A phenylalanine on a strand stood out in this site on the DUF5666 domain-containing protein from the Bacteroidota/Chlorobiota group, since most of the surface around it was made of loops. The binder was a helical miniprotein of 69 residues. All structures and binding effects described here came from computation, and none from measurement.

Target sequence: MRQLHRWHLLFLSGLLCCFATTTRTQSQVRTIELREMVRSAETIFAGRVTEVRGALDERGDIVTYTTFSVENNVMKAGSMTITIKQFGGRWNGRTMLIPHARYFQKGERVMVMLYPVSDLGFTSPVGLSQAAWTVSNGMVTGITAASLKQIPALLKKHGIAPPTTSTISMPIATFSALVRDIQKGGQ

Starting binder: MSKDKFLKEVEKIAGKDKEALKKLKEGFKKNKLAPLLKKIAEAYGEGDPQSIELAQALILLMLEEAKKK

In silico complex, binder last:
Amino acid sequence: MRQLHRWHLLFLSGLLCCFATTTRTQSQVRTIELREMVRSAETIFAGRVTEVRGALDERGDIVTYTTFSVENNVMKAGSMTITIKQFGGRWNGRTMLIPHARYFQKGERVMVMLYPVSDLGFTSPVGLSQAAWTVSNGMVTGITAASLKQIPALLKKHGIAPPTTSTISMPIATFSALVRDIQKGGQ
Amino acid sequence: MSKDKFLKEVEKIAGKDKEALKKLKEGFKKNKLAPLLKKIAEAYGEGDPQSIELAQALILLMLEEAKKK
């Protein structure tokens, strides 16, 4: 017991990083509905990913910097470019991926709702991956029916049929108007 | 963050996965200095919603790693 476990477990901080590369967890993540996403966010925009860079930060943590060219400002995207810092990623052959986190690829178009910048400089999508959507052909895609359950009157107001599938899509302009209505206390 | 409060959060996130909880308790007793545990405690210590969410995701990662040999 003592000899085997000490050798296999223990002293390789790098081994912990390797563990992060081998298994994605399937445990539950709390569903955040769209109203809470909007109210938790400081910055909401659609944009194109122009750079993704793994790094070590000043604390020695693997982090990912992602730069967006802002194409549609929905809330407080005050710059034409925005760079966010997320915990985890890939750097120098090492990998640490946060379960359920949304990491981006250069060239993607996305709609994102971002938390306020933390004291450590992190700016990540609300709900790990939940408030990050792929934009394709001017449509915000992959909007879960589960995230829309509390707002059926708002959906009707904005001409959005009740979801009949697990995910729906809508034009960026429609999504933006829905989000702004929520910001103003719409129900 | 106290050990008792941390264990309550782990149990909440792990739910009914008794194997993961058992393996984690064994690993916790043997390896108090794991870098991941330190990061979880730091994230909870920040207290803002983003940092708490990160801490909960790191607990998920820790539970999966504890199930491996």

The phenylalanine was the target's F87, and the binder's L54 lay against it and I98. Nearby on helix 4, binder Q50 hydrogen-bonded to the target's loop around S124, while E53 bonded to target Y115 and the backbone of G127 and L128. On helix 3, binder K39 and E42 formed salt bridges with target D61 and R59, respectively. Each mutant was built on the best design so far, called the template.

As a variant of the starting template, the mutant with I13->V, L60->E and L61->F was predicted to be a stronger binder. Position 13 on helix 1 had no steady contact before or after. On helix 4, L60 had rested on the target's S27 and P99, whereas E60 only grazed S27 through V29. F61 kept the leucine's contact with target P99 and also reached C18, plausibly because a ring offers a broader nonpolar face. The binder also shifted, bringing its L36 and I40 onto target F87, so no single replacement could take the credit. This mutant became the template.

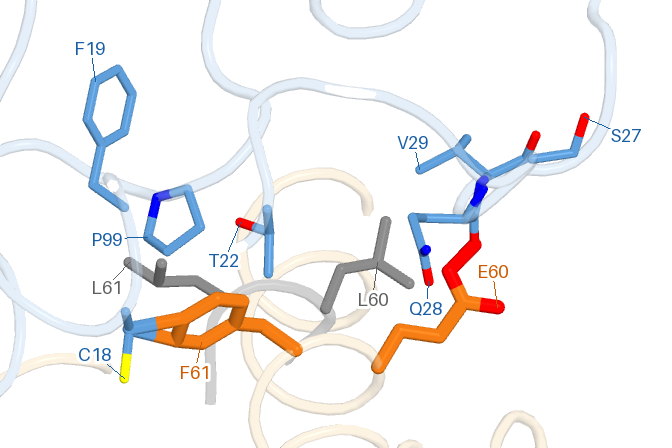
L61->F and L60->E near target C18, S27, Q28 and P99, with old side chains in gray, new ones in orange and target residues in blue. Here and below, any dashes link polar atoms that lie close in one sampled model; the text counts only contacts that most of the models share.

Following F28->M, the binder was expected to hold the target about as tightly as the template did. Neither side chain at this helix 2 position touched the target steadily, which may be why the exchange mattered little despite a shift in pose. The template stayed.

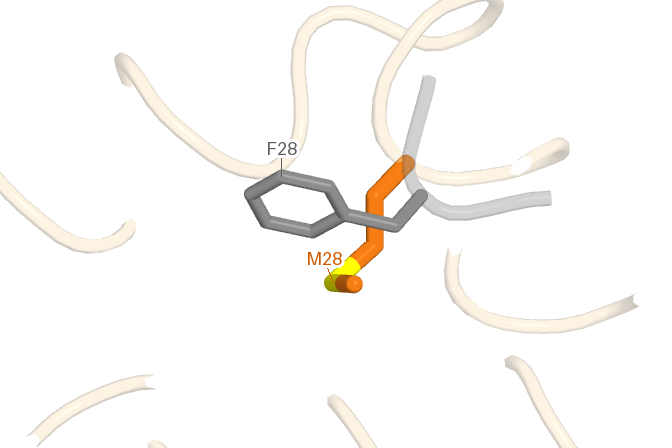
F28->M, with no target residue close enough to be drawn.

According to the prediction, L58->D, E60->K, F61->Y and E64->T together made the binder far worse at holding the target. No reliable bound arrangement emerged. In the template, L58 had lain on the target's I98 and P99, and F61 on C18 and P99. A carboxylate is costly to bury against such nonpolar groups, making D58 a reasonable suspect, but the other helix 4 replacements could also have contributed. None was kept.

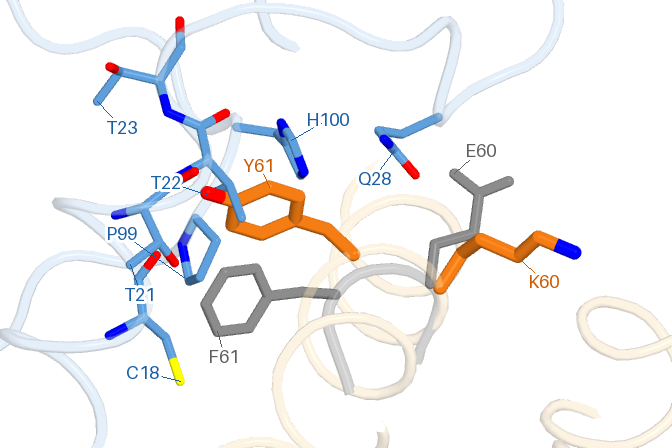
E60->K and F61->Y laid onto the template's pose, near target C18, Q28, P99 and H100.

The Y44->H mutant was a far weaker binder than the template in the model. From helix 3, the tyrosine had packed against the target's F87, F122 and T123 and hydrogen-bonded to the F87 backbone. Histidine retained only F122, and the binder's L58 also lost touch with target I98. The smaller, more polar ring probably could not fill the space between the two phenylalanines. Tyrosine was retained.

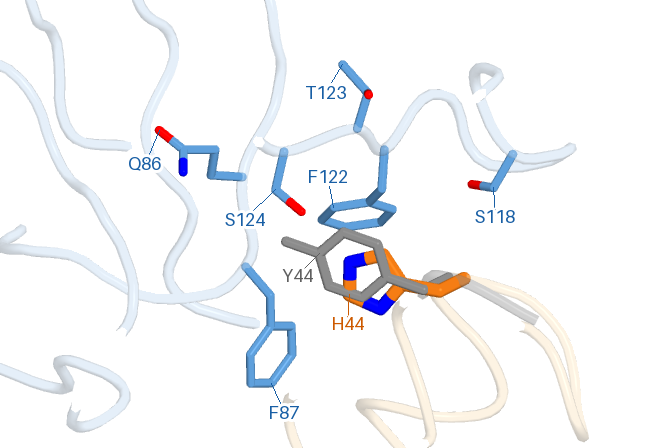
Y44->H beside target F87, F122 and T123.

After L54->K, the binder was predicted to bind much less tightly, and it could no longer be placed with confidence. In the template this helix 4 leucine had sat against the target's I98 and L128. Lysine would bring a charged amine into that greasy patch, where it would probably lose water without finding a partner. The replacement was dropped.

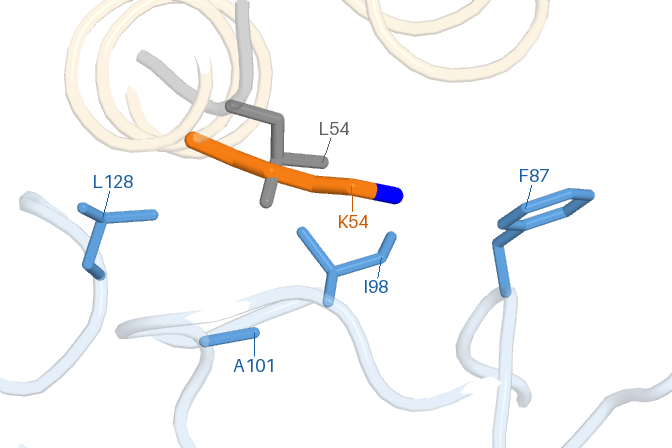
L54->K laid onto the template's pose, among target F87, I98, A101 and L128.

By the computation, F28->M, L37->I, A43->L and E64->Q made the binder better at holding the target. Positions 28 and 37 made no steady contact, and Q64 merely brushed target P99. On helix 3, A43 had packed against the target's F87 and F122 and bonded to S118 through its backbone, while the bulkier L43 only skimmed L120. The pose moved: binder E46 settled on target L120, and Q50 regained a starting hydrogen bond to the F122 backbone. Meanwhile binder L36 and I40 left F87, and Y44 lost its bond there, so that bond was apparently dispensable in this pose. These trades did not clearly explain the gain, and F28->M alone had been neutral. All four replacements entered the template.

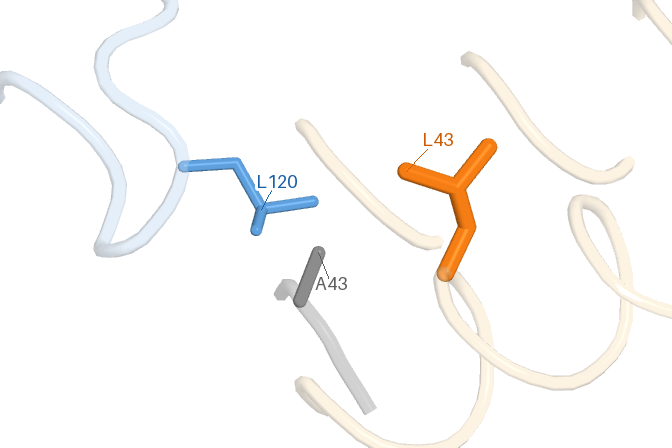
A43->L near target L120, with the old binder laid onto the new pose.

As a variant of this new template, K3->M was predicted to be about an equally effective binder. Neither residue at this helix 1 position made steady contact, so the lost charge had no evident partner to miss. The template was unchanged.

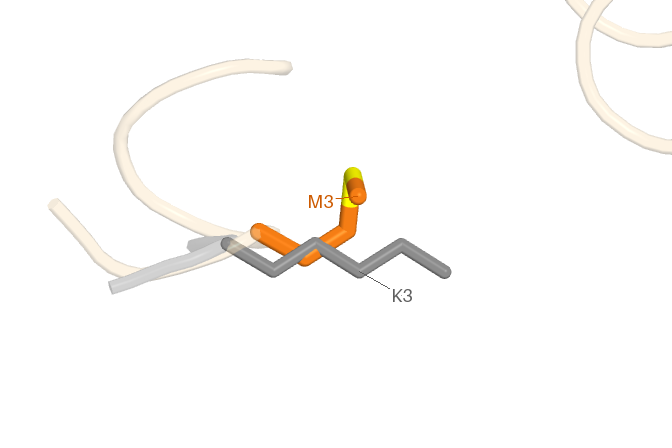
K3->M, with no target residue within drawing range.

With E42->F, E46->Q and E60->R, the binder was expected to bind far less tightly, and its placement became uncertain. E42 had formed a salt bridge with target R59, which phenylalanine cannot do. E60 had by now come to pack on the target's P99 and H100 and hydrogen-bond to the histidine, and arginine reversed its charge. E46 had rested on target L120, close to the like-charged D119. Any relief from neutralizing it was apparently outweighed, though the three effects could not be separated. The set was discarded.

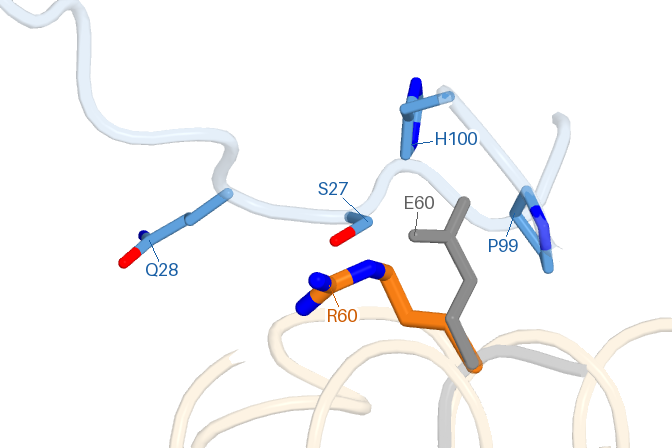
E60->R laid onto the template's pose, near target S27, Q28, P99 and H100.

According to the model, E53->Y left the binder much worse at holding the target. The glutamate had hydrogen-bonded to the target's Y115 and to the backbone of G127 and L128. Tyrosine lost all of these bonds and simply packed on target I32 and L128, while binder V13 picked up target Q28. A carboxylate can accept hydrogen bonds from several donors at once, and the new packing probably could not repay that loss. E53 stayed.

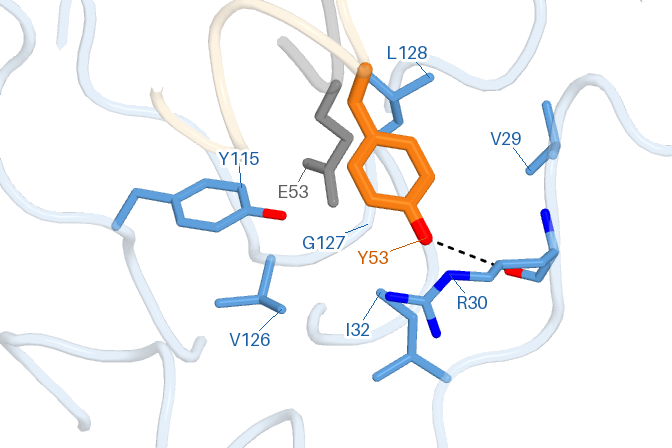
E53->Y near target I32, Y115, G127 and L128.

The mutant carrying E60->L, F61->L and Q64->E was computed to be roughly as effective a binder as the template. These replacements restored the starting residues on helix 4. Both leucines kept hold of target P99, but position 60 lost H100 and position 61 lost M96. In exchange, E64 lay against target R24, and binder Q50 gained a bond to the target's T123 backbone. E60 and F61 therefore seemed not to be essential, although they remained in the template.

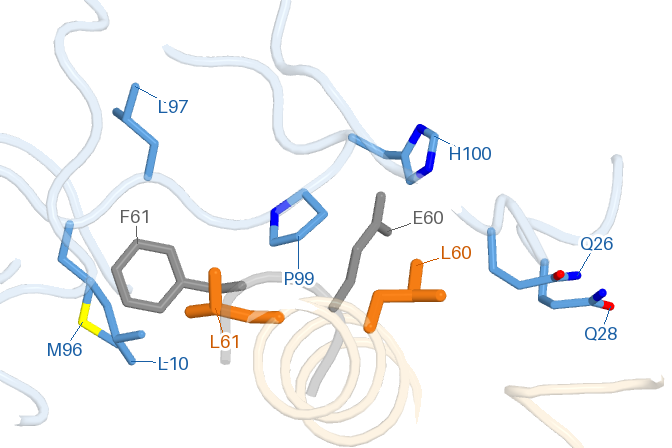
E60->L and F61->L near target M96, P99 and H100.

Following L36->H, Q50->N and E53->P, the predicted grip on the target was far looser, with no dependable pose. L36 had only brushed target M96. Q50, however, had bonded to the side chain of target S124 and the backbone of P116, F122 and S124, and the shorter asparagine might not reach them. Proline at 53 removed the carboxylate and was also likely to distort helix 4. The individual costs were unresolved, and the template stood.

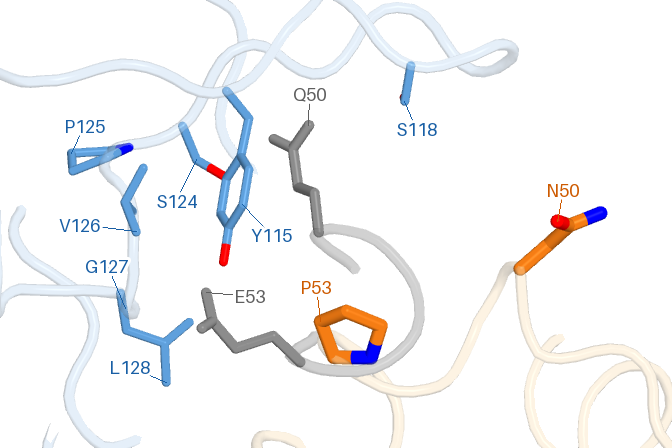
Q50->N and E53->P laid onto the template's pose, near target Y115, S124, G127 and L128.

The prediction had K12->N, A57->W and E60->Y making the binder far worse at holding the target. It gave no trustworthy complex. K12 had only grazed target Q28, and E60 had bonded to target H100. A57 had sat in light contact with the target's I98, P99 and L128, where tryptophan may have been too large to fit. Crowding was only an inference, since the three changed together. None was carried forward.

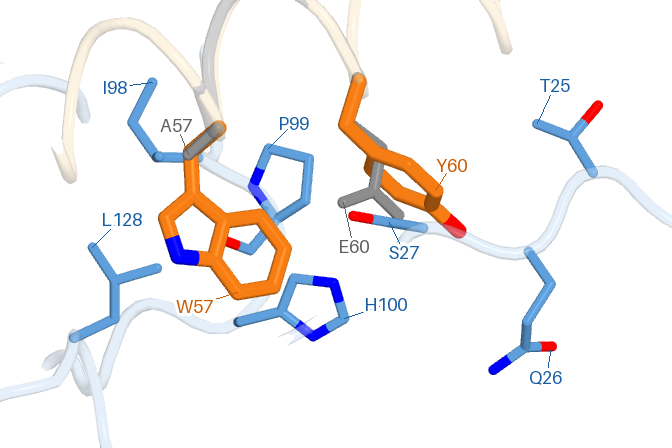
A57->W and E60->Y laid onto the template's pose, near target I98, P99, H100 and L128.

As a variant of the template, the mutant with D48->S, P49->K and S51->G was predicted to be a much weaker binder. D48, in the loop before helix 4, and S51 had lightly touched target S118, and their replacements made no steady contact. K49 packed on target Y115, which the proline had only skimmed, and bonded to target S40, but the binder adopted a different pose. Aspartate and proline often stabilize the start of a helix, whereas glycine loosens it, so the support for Q50 may have suffered. The mutant was set aside.

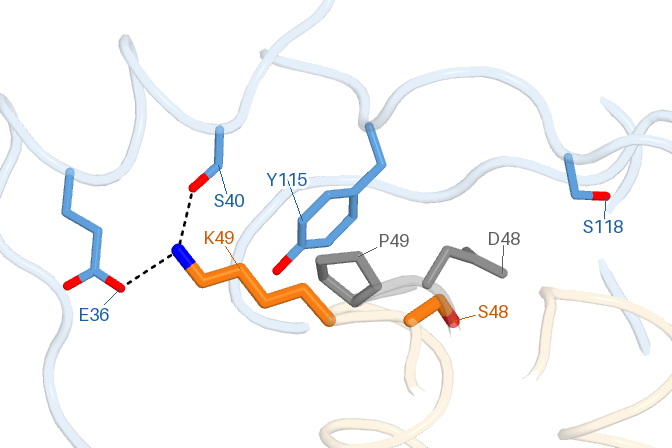
P49->K and D48->S near target S40, Y115 and S118.

After L33->F, the binder was expected to bind the target more tightly. Neither residue at this helix 3 position touched the target steadily, so the contacts offered no explanation. The larger ring may have improved the binder's own packing. F33 joined the template.

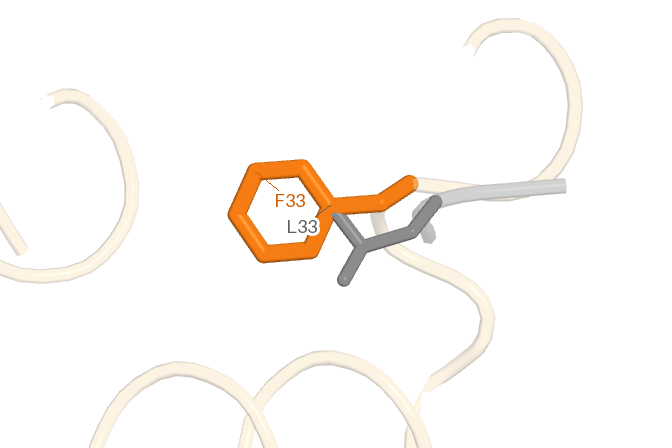
L33->F, with no target residue near enough to be shown.

According to the prediction, L58->F, E60->N and F61->Y made the binder far worse at holding the target. L58 had by then come to rest on target F87, and F58 added M96 and I98. N60 stayed on target P99 but traded the bond to H100 for one to S27, while Y61 kept M96 and P99. Wider contact thus did not ensure a better outcome. Crowding at 58 or a poorly accommodated hydroxyl at 61 was possible, but the contacts did not settle it. The template was retained.

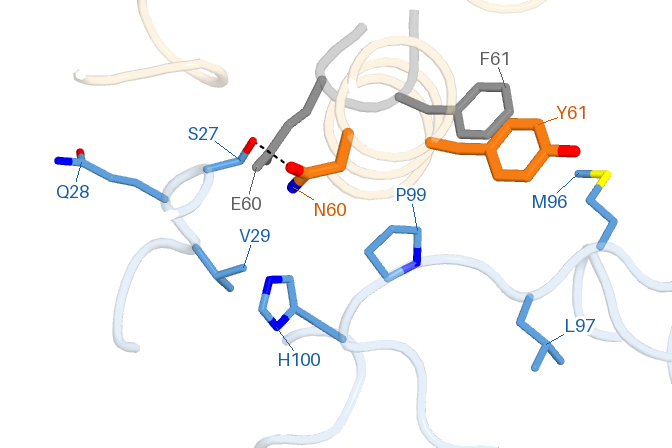
E60->N and F61->Y near target S27, M96, P99 and H100.

The mutant with A14->T, A57->V and K67->Q was modelled as a far weaker binder than the template. Position 14 made no steady contact either way, and Q67 removed a positive charge near target R24. V57 packed more fully on the target's P99 and L128 than alanine had, but the pose shifted. Binder L43 gained target F87 and E46 gained a salt bridge with target R59, while binder K39 left F87 and Q50 lost its bond to the S124 backbone. As with tryptophan, extra bulk at 57 may have displaced the helix, although neither was tested alone. These replacements were dropped.

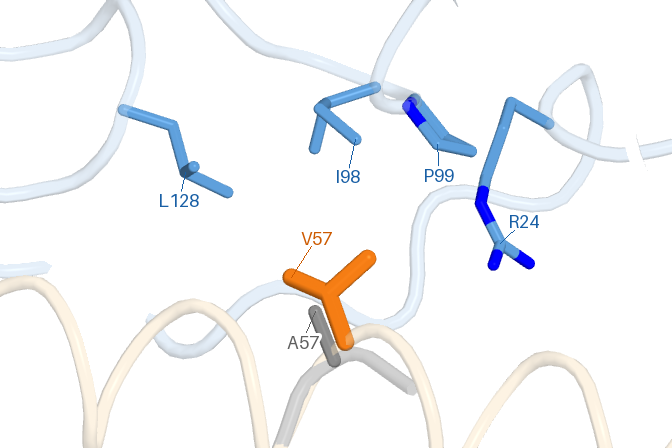
A57->V near target I98, P99 and L128, with the old binder laid onto the new pose.

The best design overall was the L33->F mutant, which also carried I13->V, F28->M, L37->I, A43->L, L60->E, L61->F and E64->Q. It was predicted to bind far better than the starting design, with a confidently modelled interface.

Final binder: MSKDKFLKEVEKVAGKDKEALKKLKEGMKKNKFAPLIKKIAELYGEGDPQSIELAQALIEFMLQEAKKK

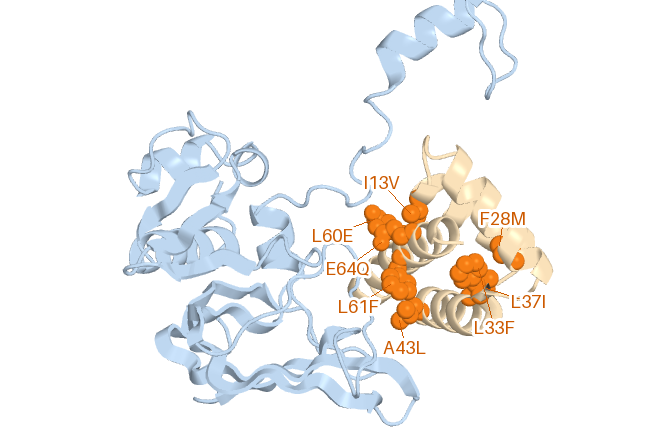
The final complex, with the target in pale blue, the binder in pale orange and side chains that differ from the start as orange spheres.

The predictions favored a binder that paired precise hydrogen bonding with nonpolar packing. Binder E53 supplied a carboxylate for the target's Y115 and the G127 and L128 backbone, and Q50 a long amide for the loop around S124. Leucines at 54 and 58 and a tyrosine at 44 suited the hydrophobic surface around target F87 and F122. Single replacements supported the choices at 44, 53 and 54, while the evidence at 50 and 58 came from combinations.

Around that center, the favored designs kept binder K39 and E42 opposite target D61 and R59, a small alanine at 57, and the original residues at the start of helix 4. Near target P99, binder positions 60 and 61 accepted either glutamate with phenylalanine or a pair of leucines, and phenylalanine was preferred to leucine at 33, away from the interface. The predictions argued against charge in the hydrophobic patch, histidine at 44, giving up the hydrogen bonds of E53 for packing and, more tentatively, added bulk at 57.